The target is a plasmid stabilization protein from Bacillota, possibly one domain of it: MKMEYEIIFSPRARKDFKKIDRETKTKVKEALKGILAVPPKGDIKKLKGFQGRFRLRVGYWRILYSLDRKIGELIVLEILPRKDAYK

The starting binder is a nanobody, numbered sequentially along its chain: QVKLQQSGGGLVQPGGSLRLSCAASESVEYVKAVGWYRQAPGNQRELVATIRSNGRTNYADSVKGRFTISRDNAKNTVYLQMNNLEPGDTAVYYCNLQQRPNLFSTTDYWGQGTQVTVSS

The predicted pose of the binder on its target:
């Protein structure tokens, strides 16, 4: 049975999200929905040394997030540009 | 630090309606929950209504069918529509916003409160 997840932004992610343009905000929102699909969609990498921590790539942006399947929460921690991202 | 500015409220006759507003200094989208609590003199603060990040709502039994919580993400504002008001609804109403810094903690922010008085 599919579990209903809540997407929550940390205070840091809220600051990061505020700084990106509207078009990128839309892409990020859609990409976050893809993580919750069955099977998960997107350029996802599990981060070493941290249980339940992942990176999602969205074009020239990286989204760091935590996922706890027991409580049904996806917490976006940071939204960062890549070093060589276009401006 | 989230600041919550409340508006609305006032004096109304039984059966009347009021709409409470709560404007946040940050987005109300993707927070753990936003909601309304109320406190009458001599009582503990009690939950009235909440809305979660995924849109799920929860209401106290005493207000179901009469009150509706909603949010406008573009305006960073949460509303409480109160219909068919009763004297028992008289209280100071507080807006609440819950943030989730990480999987292990929750931070509450409170509005300044607004008085709702229902009397003949």
């Amino acid at each position: 049975m599919k579990m209903e997840y809540e997407i929550i932004f940390s205070p840091r992610a809220r600051k990061d999200f505020k700084k990106i343009d509207r078009e990128t905000k839309t892409k990020v929102k859609e990409a976050l929905k893809g993580i919750l699909a069955v099977p998960p969609k997107g350029d996802i990498k599990k981060l070493k040394g941290f249980q339940g921590r992942f990176r999602l790539r969205v074009g020239y942006w990286r989204i760091l997030y935590s996922l706890d399947r027991k409580i049904g929460e996806l917490i976006v921690l940071e939204i960062l540009p890549r070093k060589d991202a276009y401006k | 630090q989230v600041k919550l500015q409340q508006s609305g409220g006032g004096l109304v006759q039984p059966g009347g309606s009021l709409r409470l507003s709560c404007a946040a200094s940050e987005s109300v989208e993707y927070v753990k929950a936003v909601g309304w609590y109320r406190q009458a003199p001599g009582n503990q603060r009690e939950l009235v209504a909440t809305i979660r990040s995924n849109g799920r709502t929860n209401y106290a039994d005493s207000v179901k069918g009469r009150f509706t919580i909603s949010r406008d993400n573009a305006k960073n504002t949460v509303y409480l529509q109160m219909n068919n008001l009763e004297p028992g609804d008289t209280a100071v109403y507080y807006c609440n916003l819950q943030q989730r810094p990480n999987l292990f903690s929750t931070t509450d922010y409170w509005g300044q409160g607004t008085q709702v008085t229902v009397s003949s």

The site on the target spans strand residues E6 to F9, S66, D68, E73, I75 and L77, helix residues P11, R14, K18 and K29, and loop residues E4, S10 and I71. Every structure and outcome here comes from computation, with no assay behind it. Each variant is compared with the parent sequence, the best design so far.

## Positions 99 and 100

How would Q to D at position 99 and R to K at position 100, both in CDR3, change the interaction with the target?

It is predicted to strengthen. Q99 only grazes the target's P11 and R14, whereas D99 packs against P11 and forms a salt bridge with R14. K100 still rests on the target's I8, E73 and I75 but loses arginine's bridge to E73. The binder's E26 gains a bridge to K18, while S27 loses a backbone hydrogen bond to R14. Better charge pairing may explain the gain, though neither substitution is isolated. This variant becomes the parent sequence.

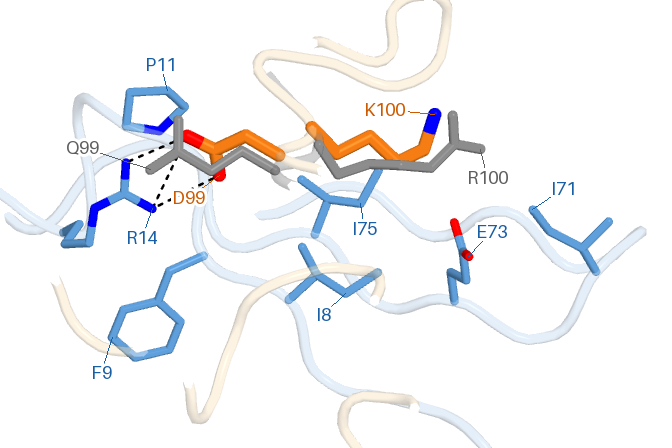
Q to D at position 99 and R to K at position 100 near the target's I8, P11, R14 and E73, with old side chains gray, new ones orange and target residues blue. Each close-up shows one of several predicted models, with close polar atoms joined by dashes; a bond that most other predictions lack is treated as absent in the text.

## Positions 26, 29, 102 and 103

Which direction does predicted affinity move with E to S at position 26, E to D at position 29, N to E at position 102 and L to F at position 103?

Sharply downward, with no reliable pose. In the parent sequence, CDR1's E26 bridges to the target's R14 and K18, and E29 to its K29. In CDR3, N102 skims I75 and L77, and L103 packs against S66, D68 and I75. Serine cannot form salt bridges and phenylalanine needs more room, so either could contribute.

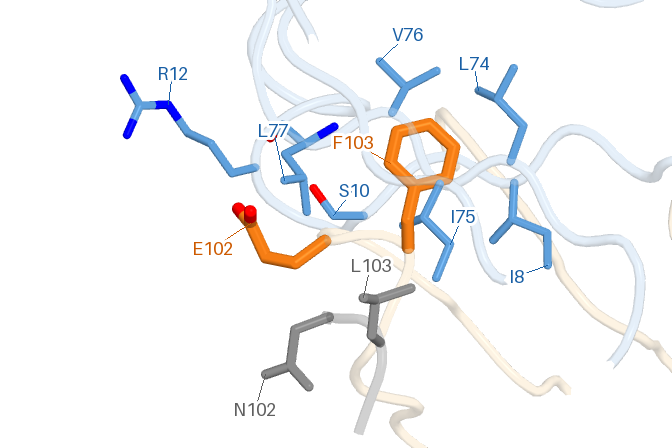
N to E at position 102 and L to F at position 103, overlaid on the parent pose near the target's I75 and L77.

## Positions 30 and 99

Would Y to T at position 30 and D to E at position 99 likely compromise the binder's hold?

Yes, severely: the prediction finds no dependable complex. CDR1's Y30 lies against the target's I7, I8, F9 and K29, with a backbone hydrogen bond to F9. Threonine would cover less of this largely hydrophobic patch, but the longer acid at 99 could also be responsible.

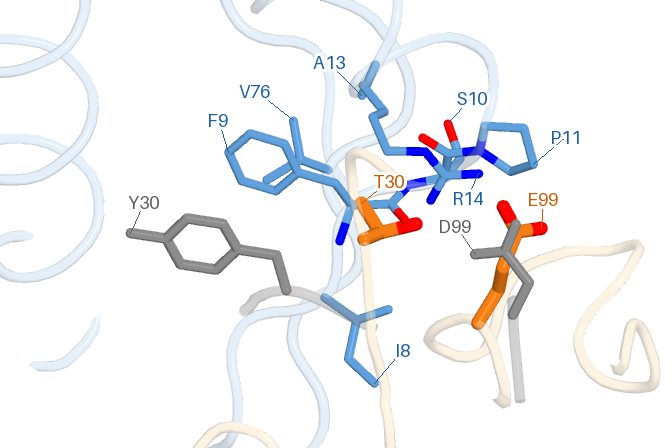
Y to T at position 30 and D to E at position 99, overlaid on the parent pose near the target's I8, F9 and R14.

## Position 52

How would R to Y at position 52, in CDR2, change the interaction?

It is predicted to stay about the same. R52 bridges to the target's E6 and E73, while Y52 merely brushes E6. The binder's K32 picks up a bridge to E6, perhaps compensating. The parent sequence keeps R52.

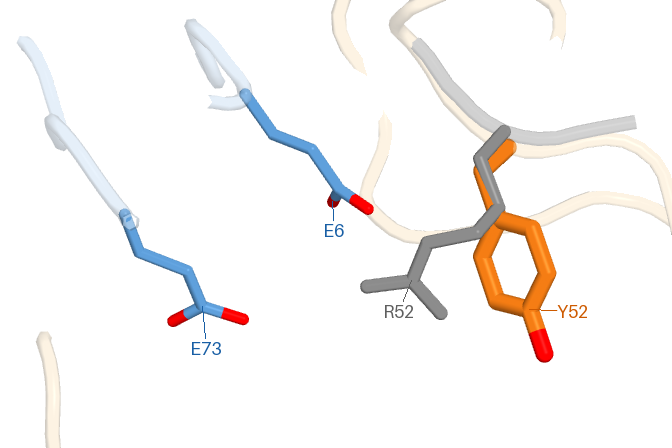
R to Y at position 52 beside the target's E6 and E73.

## Positions 32 and 103

Which way does predicted affinity move with K to E at position 32 and L to I at position 103?

Far downward, leaving no credible pose. CDR1's K32 packs against the target's I8 and bridges to E73, so glutamate would put like charges together. That is a plausible cause, though the reshaped side chain at 103 is not tested separately.

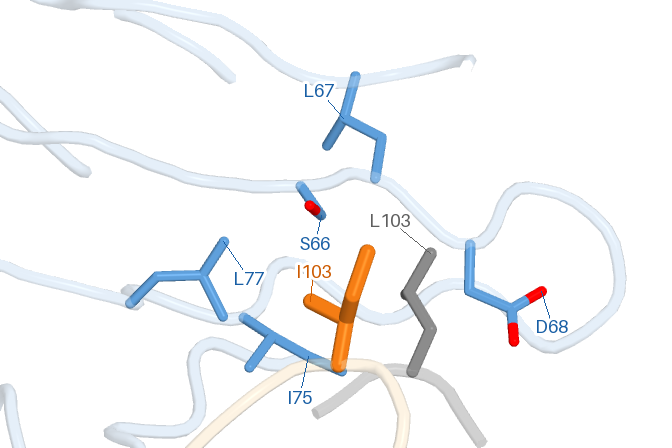
L to I at position 103, overlaid on the parent pose near the target's S66, D68 and I75.

## Positions 27, 29, 30 and 52

Would S to G at position 27, E to K at position 29, Y to R at position 30 and R to N at position 52 compromise the hold?

Yes, greatly, as modelled, and the pose becomes uncertain. The binder's S27 has little contact to lose. However, lysine at 29 would face the target's own K29, arginine at 30 would bring charge to a hydrophobic patch, and asparagine cannot keep R52's bridges. Their effects cannot be separated.

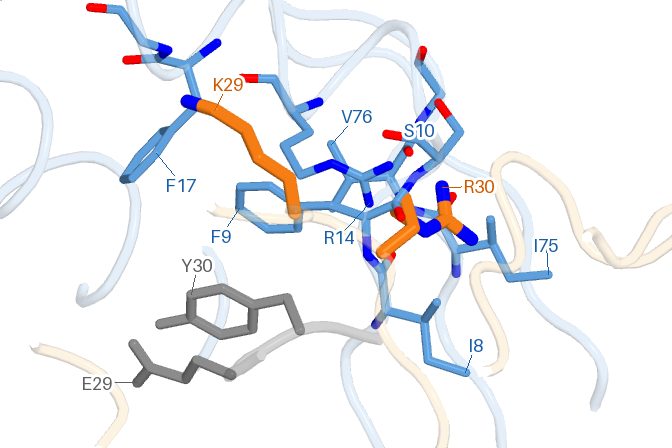
E to K at position 29 and Y to R at position 30, overlaid on the parent pose near the target's F9, R14 and K18.

## Position 53

How would S to R at position 53 change the interaction?

It is predicted to weaken greatly, with no convincing pose. CDR2's S53 hydrogen-bonds to the backbone of the target's I7. Since it alone changes, the close fit of a small hydroxyl side chain against this strand appears important.

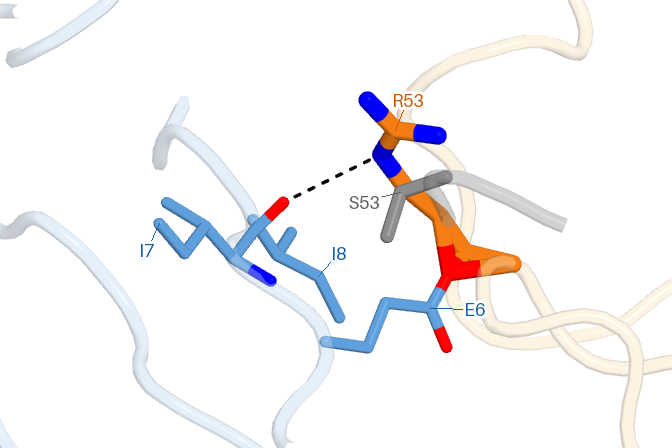
S to R at position 53 beside the target's E6, I7 and I8.

## Positions 30 and 31

Where does predicted affinity go with Y to N at position 30 and V to I at position 31?

Steeply down, and no trustworthy complex emerges. Small, polar asparagine probably cannot replace the ring's packing on the target's I7 to F9. The binder's V31 only grazes I8 and R14, but enlarging it might also disturb CDR1.

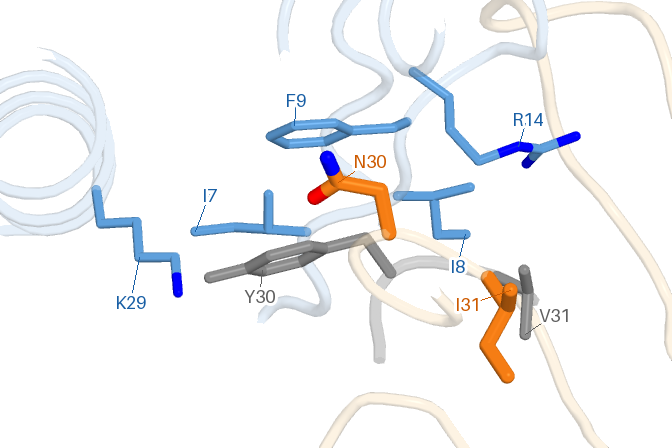
Y to N at position 30 and V to I at position 31, overlaid on the parent pose near the target's I7, I8, F9 and R14.

## Positions 27, 52, 53 and 99

Would S to T at position 27, R to H at position 52, S to T at position 53 and D to R at position 99 compromise the hold?

Yes, the computed hold is much weaker, with no settled pose. Arginine at 99 would confront the target's R14, and threonine adds a methyl group where S53 meets the target's backbone. Both are suspects, but neither is isolated.

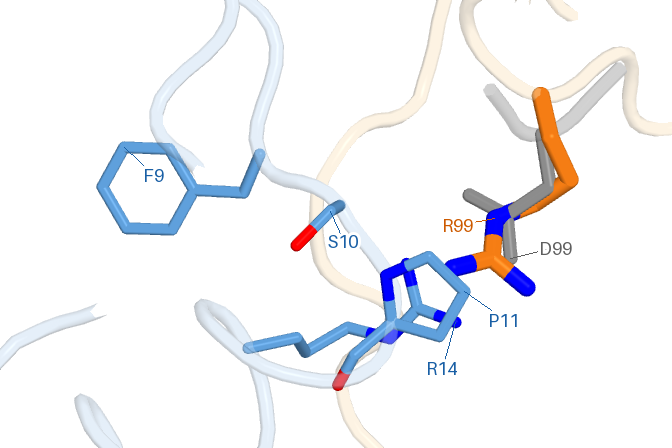
D to R at position 99, overlaid on the parent pose near the target's P11 and R14.

## Positions 26, 30, 99 and 103

How would E to N at position 26, Y to F at position 30, D to G at position 99 and L to Y at position 103 change the interaction?

It is expected to weaken drastically, with no reliable placement. Phenylalanine keeps a ring at 30 and tyrosine adds bulk at 103. Both acids that pair with the target's R14 disappear, which may matter most.

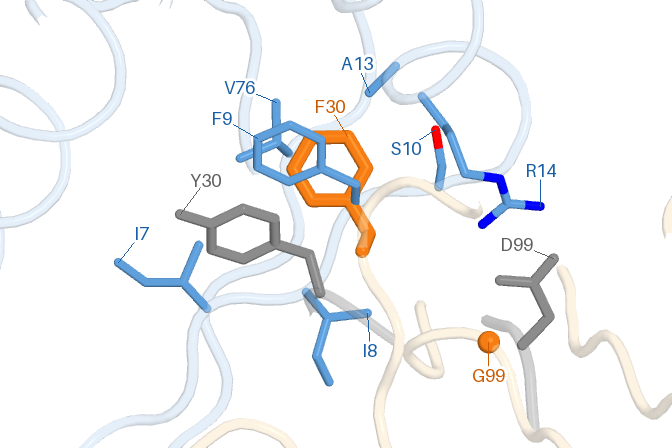
Y to F at position 30 and D to G at position 99, overlaid on the parent pose near the target's I8, F9 and R14.

## Position 99

Which direction does predicted affinity move with D to E at position 99 alone?

Sharply downward, without a dependable pose. Glutamate keeps the charge that D99 offers the target's R14 and adds only one methylene, so the contacts do not explain the drop. This substitution could account for the earlier result with threonine at 30.

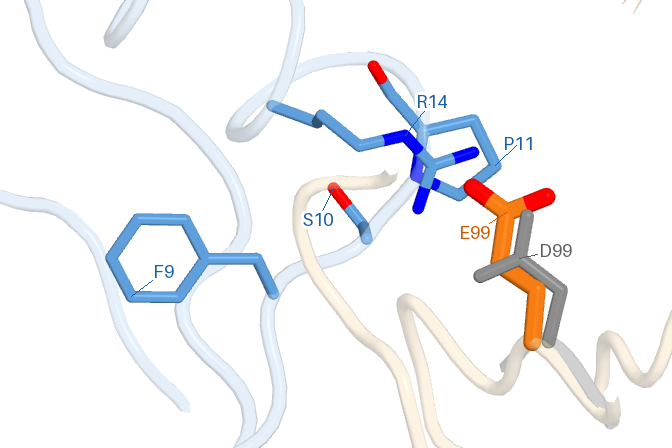
D to E at position 99, overlaid on the parent pose near the target's P11 and R14.

## Position 29

Would E to Y at position 29 compromise the hold?

Unlikely; the predicted hold stays about the same. The bridge to the target's K29 vanishes, and tyrosine finds no lasting contact. The binder's Y30 also loses its packing on K29, and E26 its packing on R14. The bridge seems dispensable, but the parent sequence keeps E29.

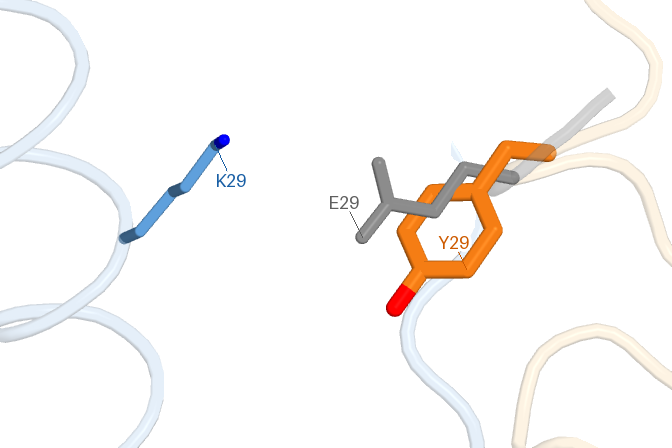
E to Y at position 29 beside the target's K29.

## Positions 30, 52, 101 and 103

How would Y to K at position 30, R to K at position 52, P to M at position 101 and L to Y at position 103 change the interaction?

It is predicted to weaken greatly, with the pose unresolved. Position 52 stays positive, but position 30 loses its ring and 103 grows. P101 lightly touches the target's S10, P11 and L77, and replacing it may loosen CDR3. No single cause can be assigned.

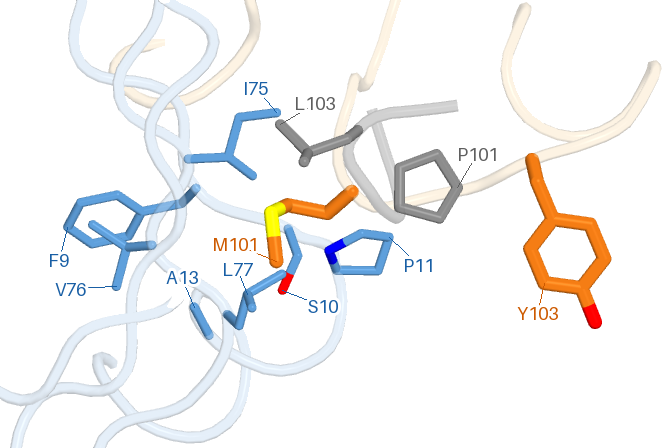
P to M at position 101 and L to Y at position 103, overlaid on the parent pose near the target's P11, I75 and L77.

## Positions 27, 29, 53 and 99

Which way does predicted affinity move with S to Y at position 27, E to S at position 29, S to G at position 53 and D to T at position 99?

Far downward, with no convincing complex. Glycine lacks a hydroxyl to offer the target's I7, and threonine cannot form a salt bridge with R14. These losses may combine with added bulk at 27.

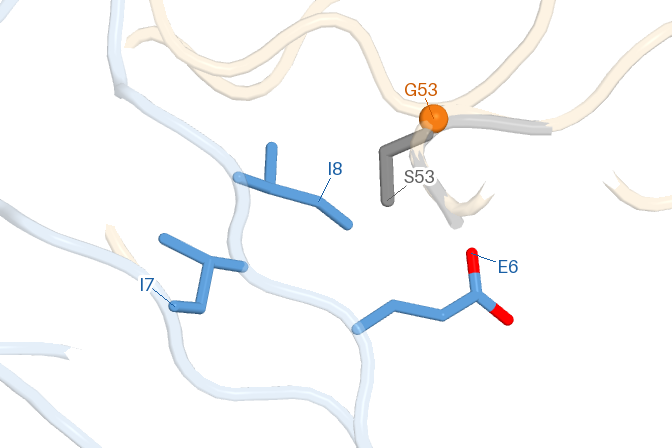
S to G at position 53, overlaid on the parent pose near the target's E6, I7 and I8.

## Position 54

Would N to S at position 54, in CDR2, compromise the hold?

Unlikely; the hold is predicted to tighten. N54 simply packs against the target's E6, whereas S54 hydrogen-bonds to it through both backbone and side chain. Neighboring S53 also gains a backbone hydrogen bond to E6. The smaller residue probably lets the loop settle against the acid. This variant becomes the parent sequence.

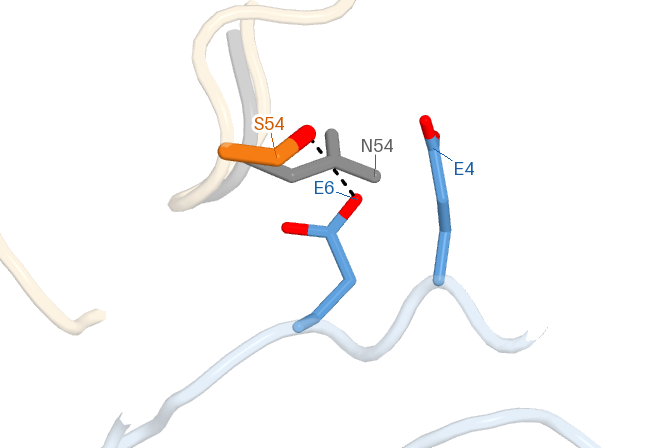
N to S at position 54 beside the target's E4 and E6.

## Positions 31 and 54

How would V to Y at position 31 and S to I at position 54 change the interaction?

It is predicted to weaken markedly. I54 keeps the backbone bond to the target's E6 but trades the side-chain bond for packing. Y31 now presses against R14, while the binder's E26, D99 and L103 lose packing on R14, P11 and D68, respectively. Crowding or the missing hydroxyl may outweigh a regained bridge from E29 to the target's K29.

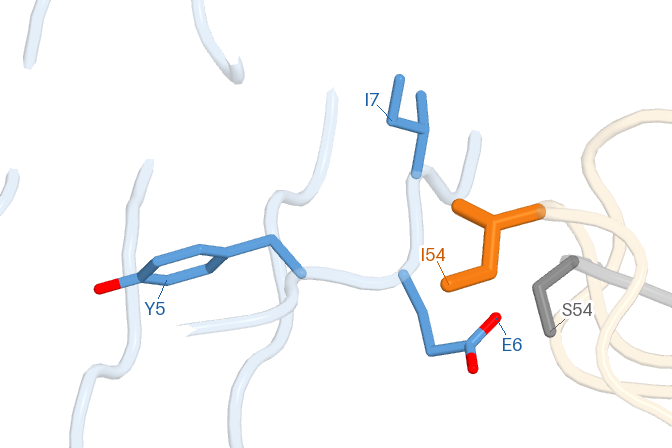
S to I at position 54 beside the target's Y5, E6 and I7.

## Positions 99, 100, 103 and 108

Which direction does predicted affinity move with D to E at position 99, K to R at position 100, L to I at position 103 and D to S at position 108?

Upward. R100 keeps the packing on the target's I8 and I75 and restores the bridge to E73. E99 bridges to R14 but leaves P11, and I103 packs only against I75. Position 108 has no steady contact before or after. The restored bridge may help, but no substitution earns sole credit. Glutamate at 99 fares badly alone, so its effect evidently depends on the surrounding sequence. All four substitutions are kept.

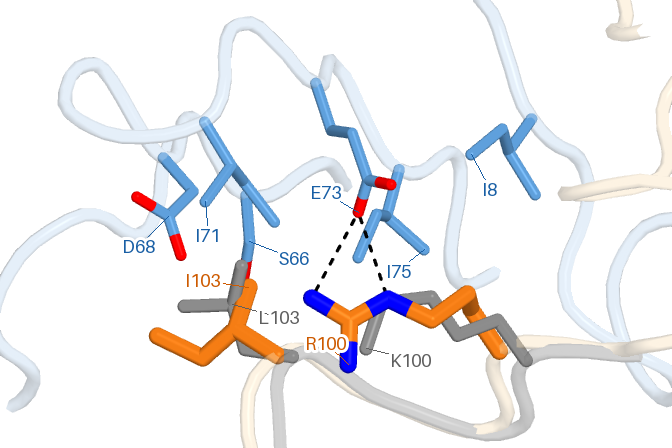
K to R at position 100 and L to I at position 103 near the target's I8, E73 and I75.

## What the target wants

That last variant is the best overall, with a confidently modelled interface and predicted binding far better than at the start: QVKLQQSGGGLVQPGGSLRLSCAASESVEYVKAVGWYRQAPGNQRELVATIRSSGRTNYADSVKGRFTISRDNAKNTVYLQMNNLEPGDTAVYYCNLQERPNIFSTTSYWGQGTQVTVSS

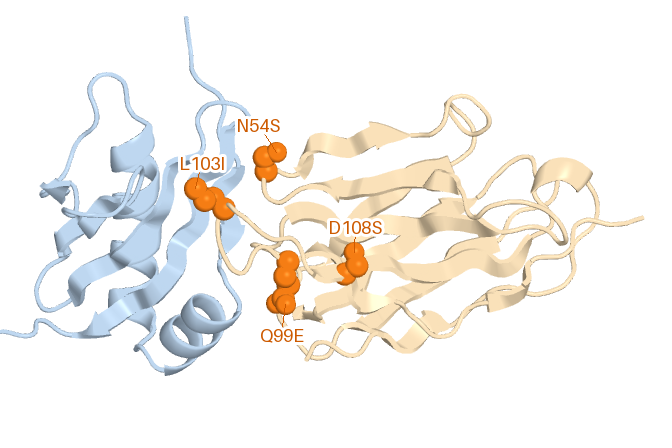
The final complex, with the target pale blue, the binder pale orange and side chains that differ from the start as orange spheres.

The predictions favor hydrophobic packing flanked by matched charges. The binder's Y30 covers the target's I7 to F9, though it is never replaced alone. P101 rests on P11, and an aliphatic residue at 103 meets I75. Acids at 26 and 99 pair with the target's R14, the former also with K18, and the preferred length at 99 depends on context. K32 and R100 pair with the target's E73, and the binder's R56 with E4. The clearest single-substitution evidence favors small, hydrogen-bonding serines at 53 and 54, against the target's E6 and I7.

Positions 29 and 52 each tolerate tyrosine without predicted gain. The predictions argue against bulk at 53 and, less directly, against large side chains at 31, 54 or 103, losing Y30, or reversing the charge at 32 or 99.